The target is a 2OG-Fe(II) oxygenase from Bacillaceae: MNGQVPAENGECLQILNYGLGEEYKPHFDFFPPHMVDAGKGGQRVGTFLIYLNEVGEGGETVFSKAGLSIVPNKGSAIYFHYANEQGQLDRLSVHSSLPVKKGEKWAATKWIRERNIFQSY

The starting binder is a nanobody: QVQLVESGGGLVQAGGSLRLACIASGRTFNNNAMAWFRQAPGKEREFVAAIARNDGDTYYGESVKGRFTISRDNAKNTVYLQMNRLKPEDTAVYFCAALKIFGGDFYLPENPNFWGQGTQVTVSS

Folding the sequences together gives this model.
Amino acid sequence: MNGQVPAENGECLQILNYGLGEEYKPHFDFFPPHMVDAGKGGQRVGTFLIYLNEVGEGGETVFSKAGLSIVPNKGSAIYFHYANEQGQLDRLSVHSSLPVKKGEKWAATKWIRERNIFQSY
Amino acid sequence: QVQLVESGGGLVQAGGSLRLACIASGRTFNNNAMAWFRQAPGKEREFVAAIARNDGDTYYGESVKGRFTISRDNAKNTVYLQMNRLKPEDTAVYFCAALKIFGGDFYLPENPNFWGQGTQVTVSS
Repeated sequence: MNGQVPAENGECLQILNYGLGEEYKPHFDFFPPHMVDAGKGGQRVGTFLIYLNEVGEGGETVFSKAGLSIVPNKGSAIYFHYANEQGQLDRLSVHSSLPVKKGEKWAATKWIRERNIFQSY
Repeated sequence: QVQLVESGGGLVQAGGSLRLACIASGRTFNNNAMAWFRQAPGKEREFVAAIARNDGDTYYGESVKGRFTISRDNAKNTVYLQMNRLKPEDTAVYFCAALKIFGGDFYLPENPNFWGQGTQVTVSS
């Protein structure tokens, strides 16, 4: 068992732009059970977040329950994993993007599913 | 600086079809996932459908799955809701909404960042 997260389990890369004052309120990336679609690779298990630019002020990624605040540095990335093999979901993964105070924020997000999202049932 | 404008509501017989449209500003459309919610008289606003920004992944509420189809036309900054096999219980005001991104809580009515004014859909027997 290699434990790797195969590329085919990833949703397509999403490019995000936050203008002045824009934010993303506290949320989880994983789906509630009734929204999980086994034919689309099942539940989300982890997130790659890549910062594409230097933000003048604001725009931190905050994991309020885990006590982390991450300043977006151009070219840096984080990965956070929030599901185990038993399907238990880590609620410490709640996070937000704080309002941008100066400039703009560009980021890329890649959500990883538990199975290949292009396979049928 | 955000405008979402719904259209296409009206009166339709049970079993019929209706197509709703929601036109967004270019920035709103390009930076957000788009969704439809609905609210029947005396009830709370409930999730209907959502579509992701880029690859068009779609999500549906259980009561509409298989009957409704959400789609987006990026050239027109428009999201559509095709409603087939309509039932009287589909009668509601339908709201277009925008969410910065698809977090797992996208189905909750407190999560959208922006809302349209709504368009009435009435399904008669």

The site spans the target's strand residues Gln14 to Tyr18, a loop from Glu22 to Pro32, and helical His34 and Met35, together with Arg44, Trp111 and Arg113. Numbering is sequential along each chain. All structures and changes in binding are computed, not measured. Each step modifies the incumbent, the best design so far.

## Step 1

Binder phenylalanine 102 goes to leucine and glycine 104 to lysine. Their backbones, in CDR3, originally hydrogen-bond to target Arg44 and Phe28, respectively. Predicted binding drops sharply, and no reliable pose emerges. Lysine may crowd a close backbone pairing, though its effect is not isolated.

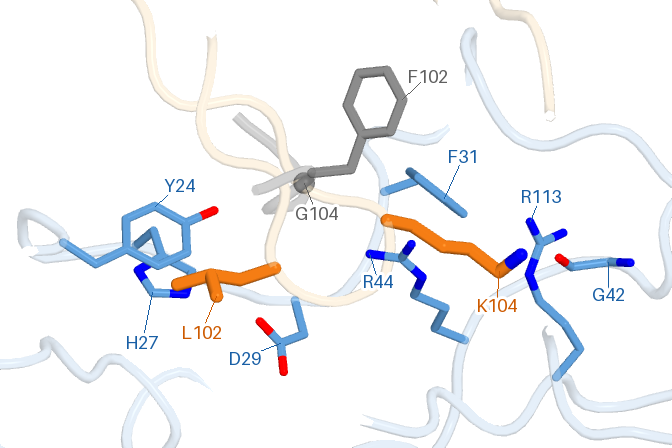
Phenylalanine 102 to leucine and glycine 104 to lysine are overlaid on the earlier pose near target Asp29 and Arg44, with old side chains gray, new ones orange and target residues blue. In every panel, a dashed line is a polar contact in that particular model; the discussion ignores those that don't recur across predictions.

## Step 2

Aspartate 55 goes to glycine, tyrosine 59 to tryptophan and phenylalanine 102 to glutamate. On the target, the aspartate contacts Cys12, the tyrosine Phe31 and Arg113, and the phenylalanine Arg44. Modelled binding deteriorates greatly. No dependable pose remains, but burying a charge at 102 could be costly.

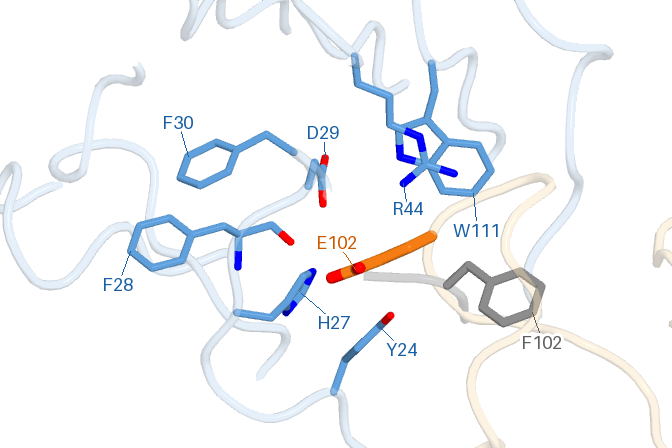
Phenylalanine 102 to glutamate is shown with target Arg44 and Trp111.

## Step 3

Aspartate 57, near target Glu11, goes to asparagine; tyrosine 59, on target Phe31 and Arg113, to arginine; and tyrosine 107, on target Pro32 and Met35, to phenylalanine. The combination seems to do little to predicted binding and is dropped. Phe107 preserves the packing, while Arg59 bonds to the target's Met35 backbone but approaches positive Arg113, perhaps cancelling any gain.

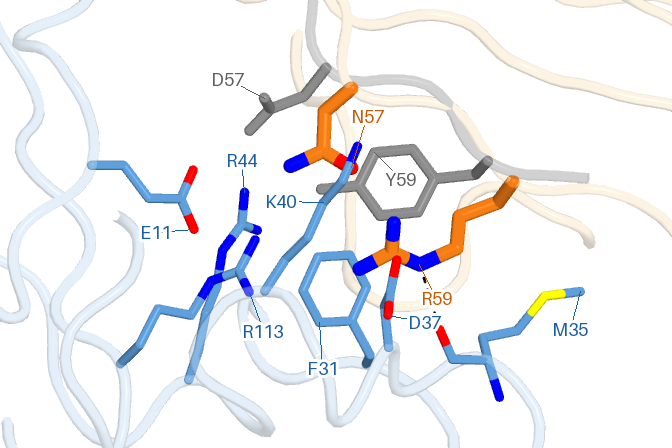
Tyrosine 59 to arginine and aspartate 57 to asparagine appear with target Met35 and Arg113.

## Step 4

Arginine 27, bonded to target Asn17 and Glu22, goes to glycine, and tyrosine 107, against target Pro32 and Met35, to glutamine. The binder is expected to hold less firmly. Its placement is uncertain; losing a salt bridge and an aromatic surface may both matter.

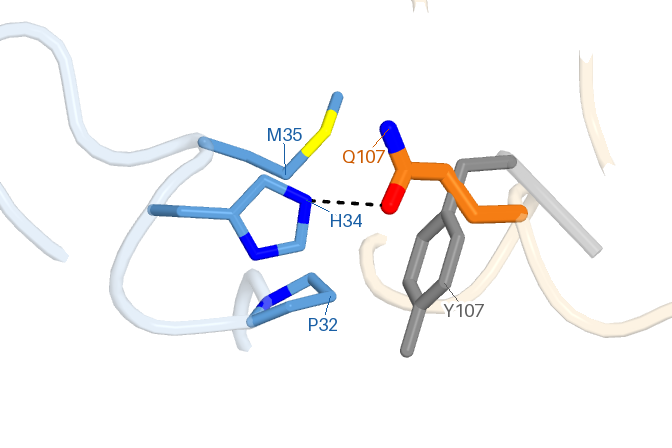
Tyrosine 107 to glutamine appears with target Pro32, His34 and Met35.

## Step 5

Isoleucine 101, nestled against target Leu16, Tyr24 and Trp111, goes to arginine, and asparagine 113, without a steady partner, to glutamate. Computed binding falls steeply, leaving no credible pose. That hydrophobic patch probably accommodates a long, charged side chain poorly.

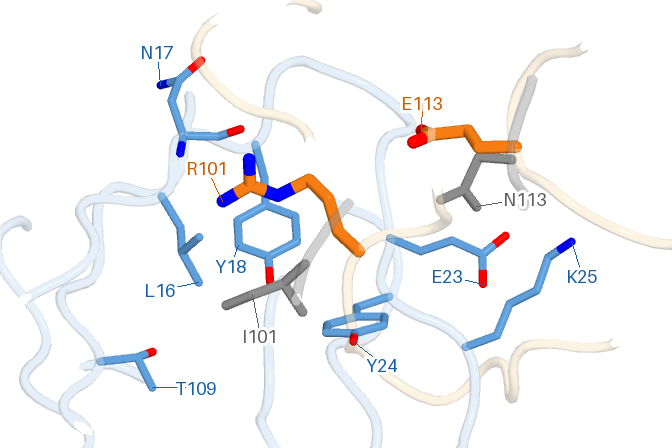
Isoleucine 101 to arginine and asparagine 113 to glutamate are overlaid on the earlier pose near target Leu16 and Tyr24.

## Step 6

Lysine 100 goes to leucine, phenylalanine 102 to tyrosine and tyrosine 107 to aspartate. The lysine pairs with target Glu22 and lies against Tyr18 and Tyr24; the phenylalanine contacts Arg44, and the tyrosine Pro32 and Met35. Relative to the incumbent, predicted binding deteriorates. The pose is unresolved, though losing the salt bridge is a plausible cause.

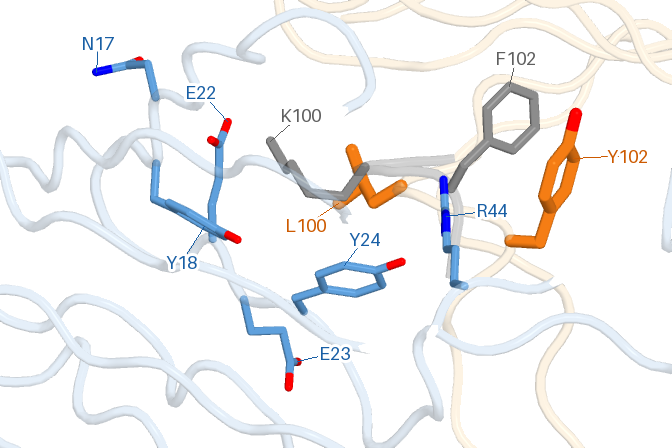
Lysine 100 to leucine and phenylalanine 102 to tyrosine are overlaid on the earlier pose near target Glu22 and Arg44.

## Step 7

Aspartate 57, near target Glu11, goes to glycine, and phenylalanine 106, against target Phe31 and Met35, to tyrosine. The pair seems neutral in the model, so the starting design stays. Tyr106 keeps the same partners, suggesting room for its hydroxyl.

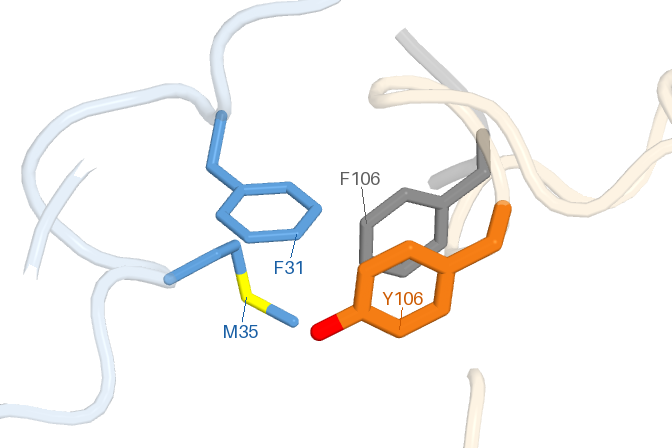
Phenylalanine 106 to tyrosine appears with target Phe31 and Met35.

## Step 8

Isoleucine 101, on target Leu16, Tyr24 and Trp111, goes to alanine, and tyrosine 107, on target Pro32 and Met35, to aspartate. The binder is predicted to hold more firmly, and both substitutions are carried forward. Ala101 retains target Tyr24 and Trp111, Asp107 hydrogen-bonds to target His34, and binder Gly104 gains a backbone bond to target Phe30. Smaller side chains may let CDR3 settle closer.

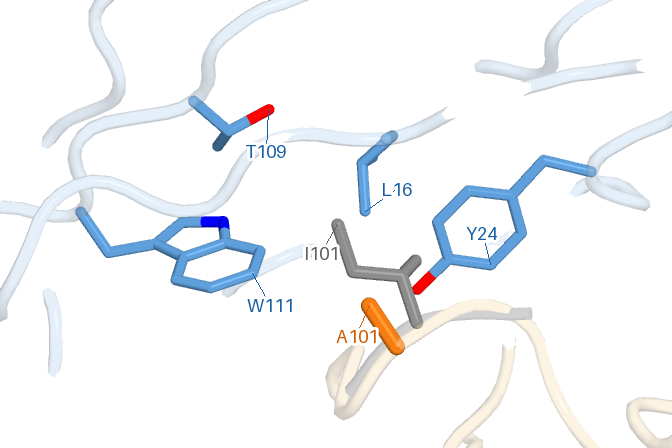
Isoleucine 101 to alanine appears with target Leu16, Tyr24 and Trp111.

## Step 9

Asparagine 32, without a stable contact, goes to glutamine, and phenylalanine 102, bonded to target Arg44, to tyrosine. Computed binding goes down. Tyr102 adds packing against target Trp111, but bonds to the target backbone at Ile15, Glu23 and Phe30 disappear, possibly outweighing it.

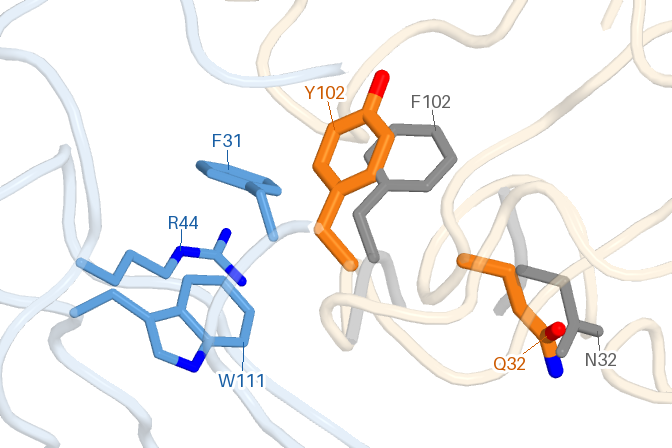
Phenylalanine 102 to tyrosine and asparagine 32 to glutamine appear with target Arg44 and Trp111.

## Step 10

Glycine 103 goes to arginine and aspartate 105 to glutamate; both only graze the target loop around Phe28. Predicted binding deteriorates markedly. Arg103 reaches target Tyr24 and His27, while Glu105 brushes Pro32. These contacts do not explain the loss, though the loop may need glycine's flexibility.

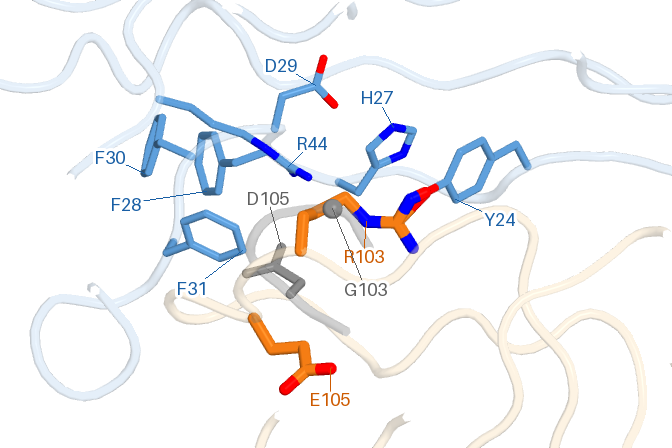
Glycine 103 to arginine and aspartate 105 to glutamate appear with target Tyr24 and His27.

## Step 11

Asparagine 31, grazing target Asn17, goes to leucine; unengaged asparagine 32 to glutamine; and phenylalanine 102, bonded to target Arg44, to tyrosine. The set seems to leave modelled binding unchanged and is not kept. The pose shifts, bringing Gln32 against target Gln14 to Leu16. Since only Leu31 distinguishes this from step 9, it apparently offsets that loss without any steady contact of its own.

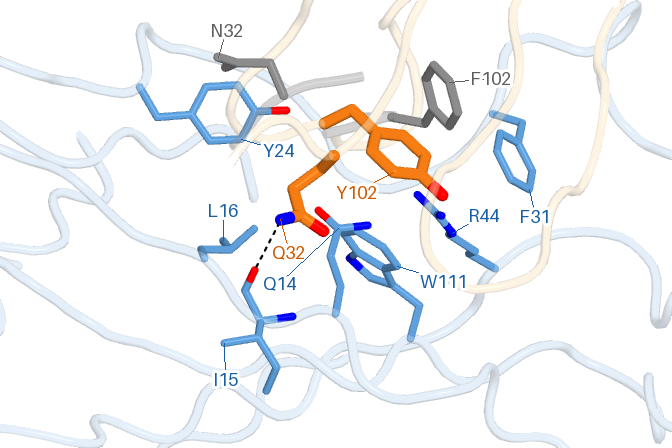
Phenylalanine 102 to tyrosine and asparagine 32 to glutamine appear with target Gln14, Leu16 and Trp111.

## Step 12

Asparagine 31 goes to leucine, leucine 99 to arginine and proline 112 to alanine. The asparagine skims target Asn17 and the proline Lys25, while leucine 99 has no steady partner. The binder is predicted to hold far more firmly, and all three join the incumbent. Binder Arg99 and Asp105 now hydrogen-bond to target Tyr24, and Gly104 to the target's Asp29 backbone, although binder Arg27 loses its bonds. The network around Tyr24 probably contributes, but Leu31 and Ala112 may act indirectly.

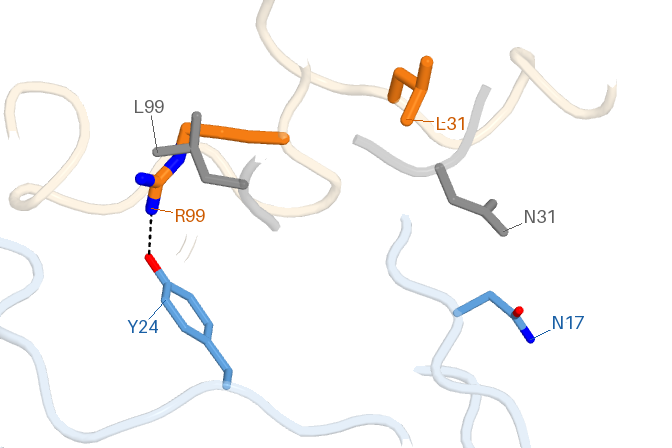
Asparagine 31 to leucine and leucine 99 to arginine appear with target Asn17 and Tyr24.

## Step 13

Phenylalanine 29, lightly touching target Trp106, goes to leucine, and lysine 100, bonded to target Asn17 and Glu22, to tyrosine. Expected binding falls sharply. Leu29 rests on target Trp106 and Tyr100 on Tyr18, but binder Asp105 loses target Tyr24 and His27. Packing may be a poor replacement for the lysine's charge, even though binder Arg27 regains target Glu22.

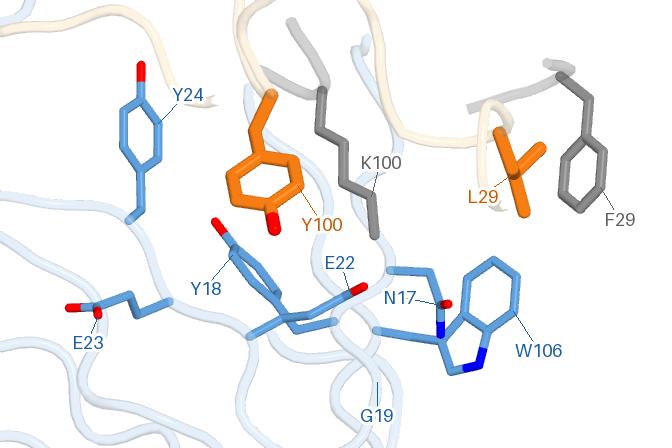
Lysine 100 to tyrosine and phenylalanine 29 to leucine appear with target Tyr18, Glu22 and Trp106.

## Step 14

Tyrosine 59, on target Phe31, goes to arginine, glycine 103 to threonine and glycine 104 to serine. The glycine backbones bond to target Tyr24, Phe28 and Asp29. Modelled binding deteriorates severely. Thr103 and Ser104 still contact the target loop, but the Asp29 backbone bond goes, and Arg59 approaches target Arg113. As Arg59 was tolerated in step 3's combination, the glycine replacements are the likelier cause.

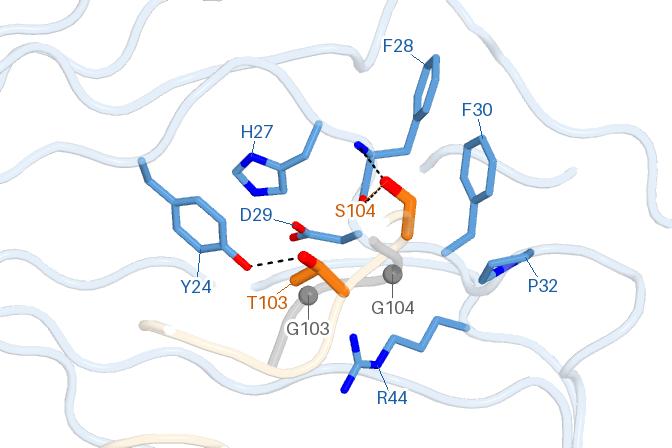
Glycine 103 to threonine and glycine 104 to serine appear with target Tyr24, Phe28 and Asp29.

## Step 15

Arginine 99 goes to tryptophan and aspartate 105 to leucine; both originals hydrogen-bond to target Tyr24. The change seems to hurt predicted binding badly. Trp99 scarcely reaches that tyrosine, and Leu105 lies instead against target Phe28, Phe30 and Pro32. Hydrophobic contact apparently cannot replace the polar network.

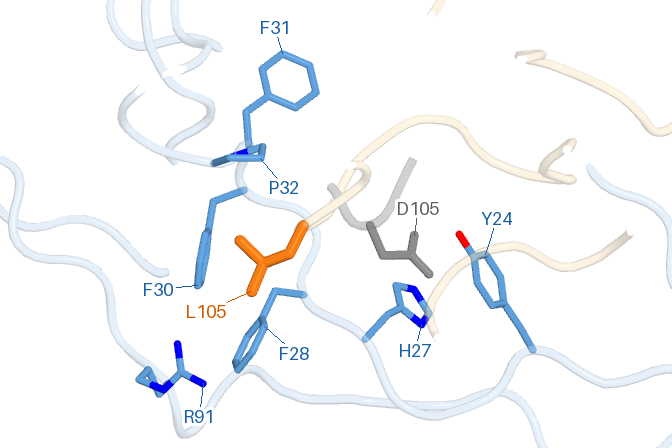
Aspartate 105 to leucine appears with target Tyr24, Phe28 and Pro32.

## Step 16

Arginine 99 goes to lysine, aspartate 105 to alanine and aspartate 107 to asparagine. The first two bond to target Tyr24, while the third brushes Pro32, His34 and Met35. The binder is computed to hold far less firmly. Neither Lys99 nor Ala105 bonds to Tyr24, and binder Asn111 releases target Tyr24 and Lys25, suggesting that positive charge at 99 alone is insufficient.

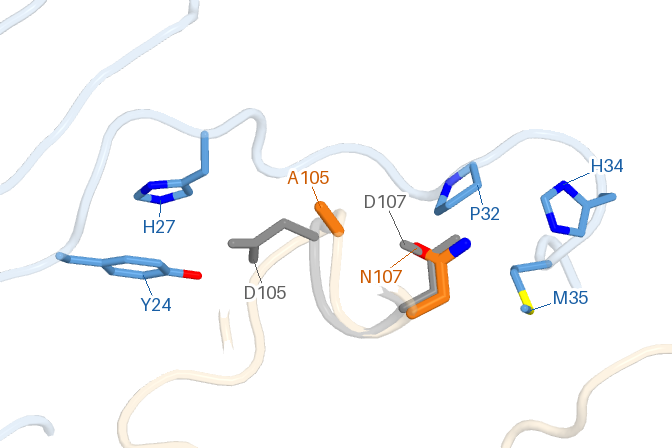
Aspartate 105 to alanine and aspartate 107 to asparagine appear with target Tyr24, His27 and His34.

## What the target favors

The best design is that of step 12, carrying Leu31, Arg99, Ala101, Asp107 and Ala112, and predicted to bind far better than the start: QVQLVESGGGLVQAGGSLRLACIASGRTFNLNAMAWFRQAPGKEREFVAAIARNDGDTYYGESVKGRFTISRDNAKNTVYLQMNRLKPEDTAVYFCAARKAFGGDFDLPENANFWGQGTQVTVSS

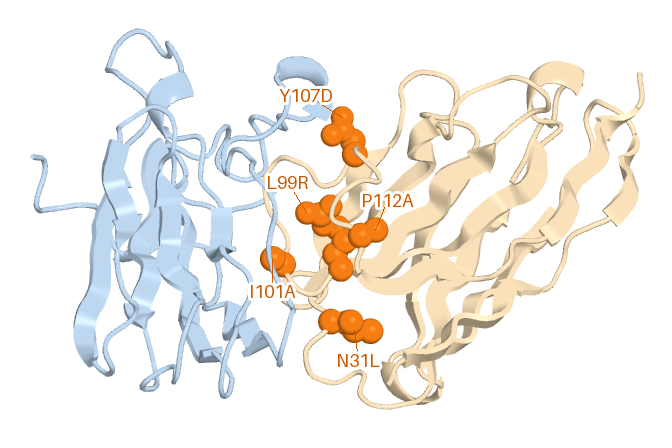
The final complex shows the target in pale blue, the binder in pale orange and the substituted side chains as orange spheres.

The predictions favor a CDR3 fitted closely around target Tyr24, with binder Arg99 and Asp105 supplying hydrogen bonds and Asn111 packing alongside. They favor positive Lys100 opposite target Glu22, small Ala101 against target Leu16, and glycines at 103 and 104 whose backbones meet the target loop. Aromatic binder residues cover the hydrophobic surfaces: Phe102 on target Trp111, Tyr59 on Phe31, and phenylalanine or tyrosine at 106 on Phe31 and Met35.

Designs fare worse in the model when they enlarge either glycine, remove the charge at 100, put arginine at 101 or glutamate at 102, or dismantle the polar pair at 99 and 105. Because the substitutions come in groups, these preferences for individual positions remain inferences.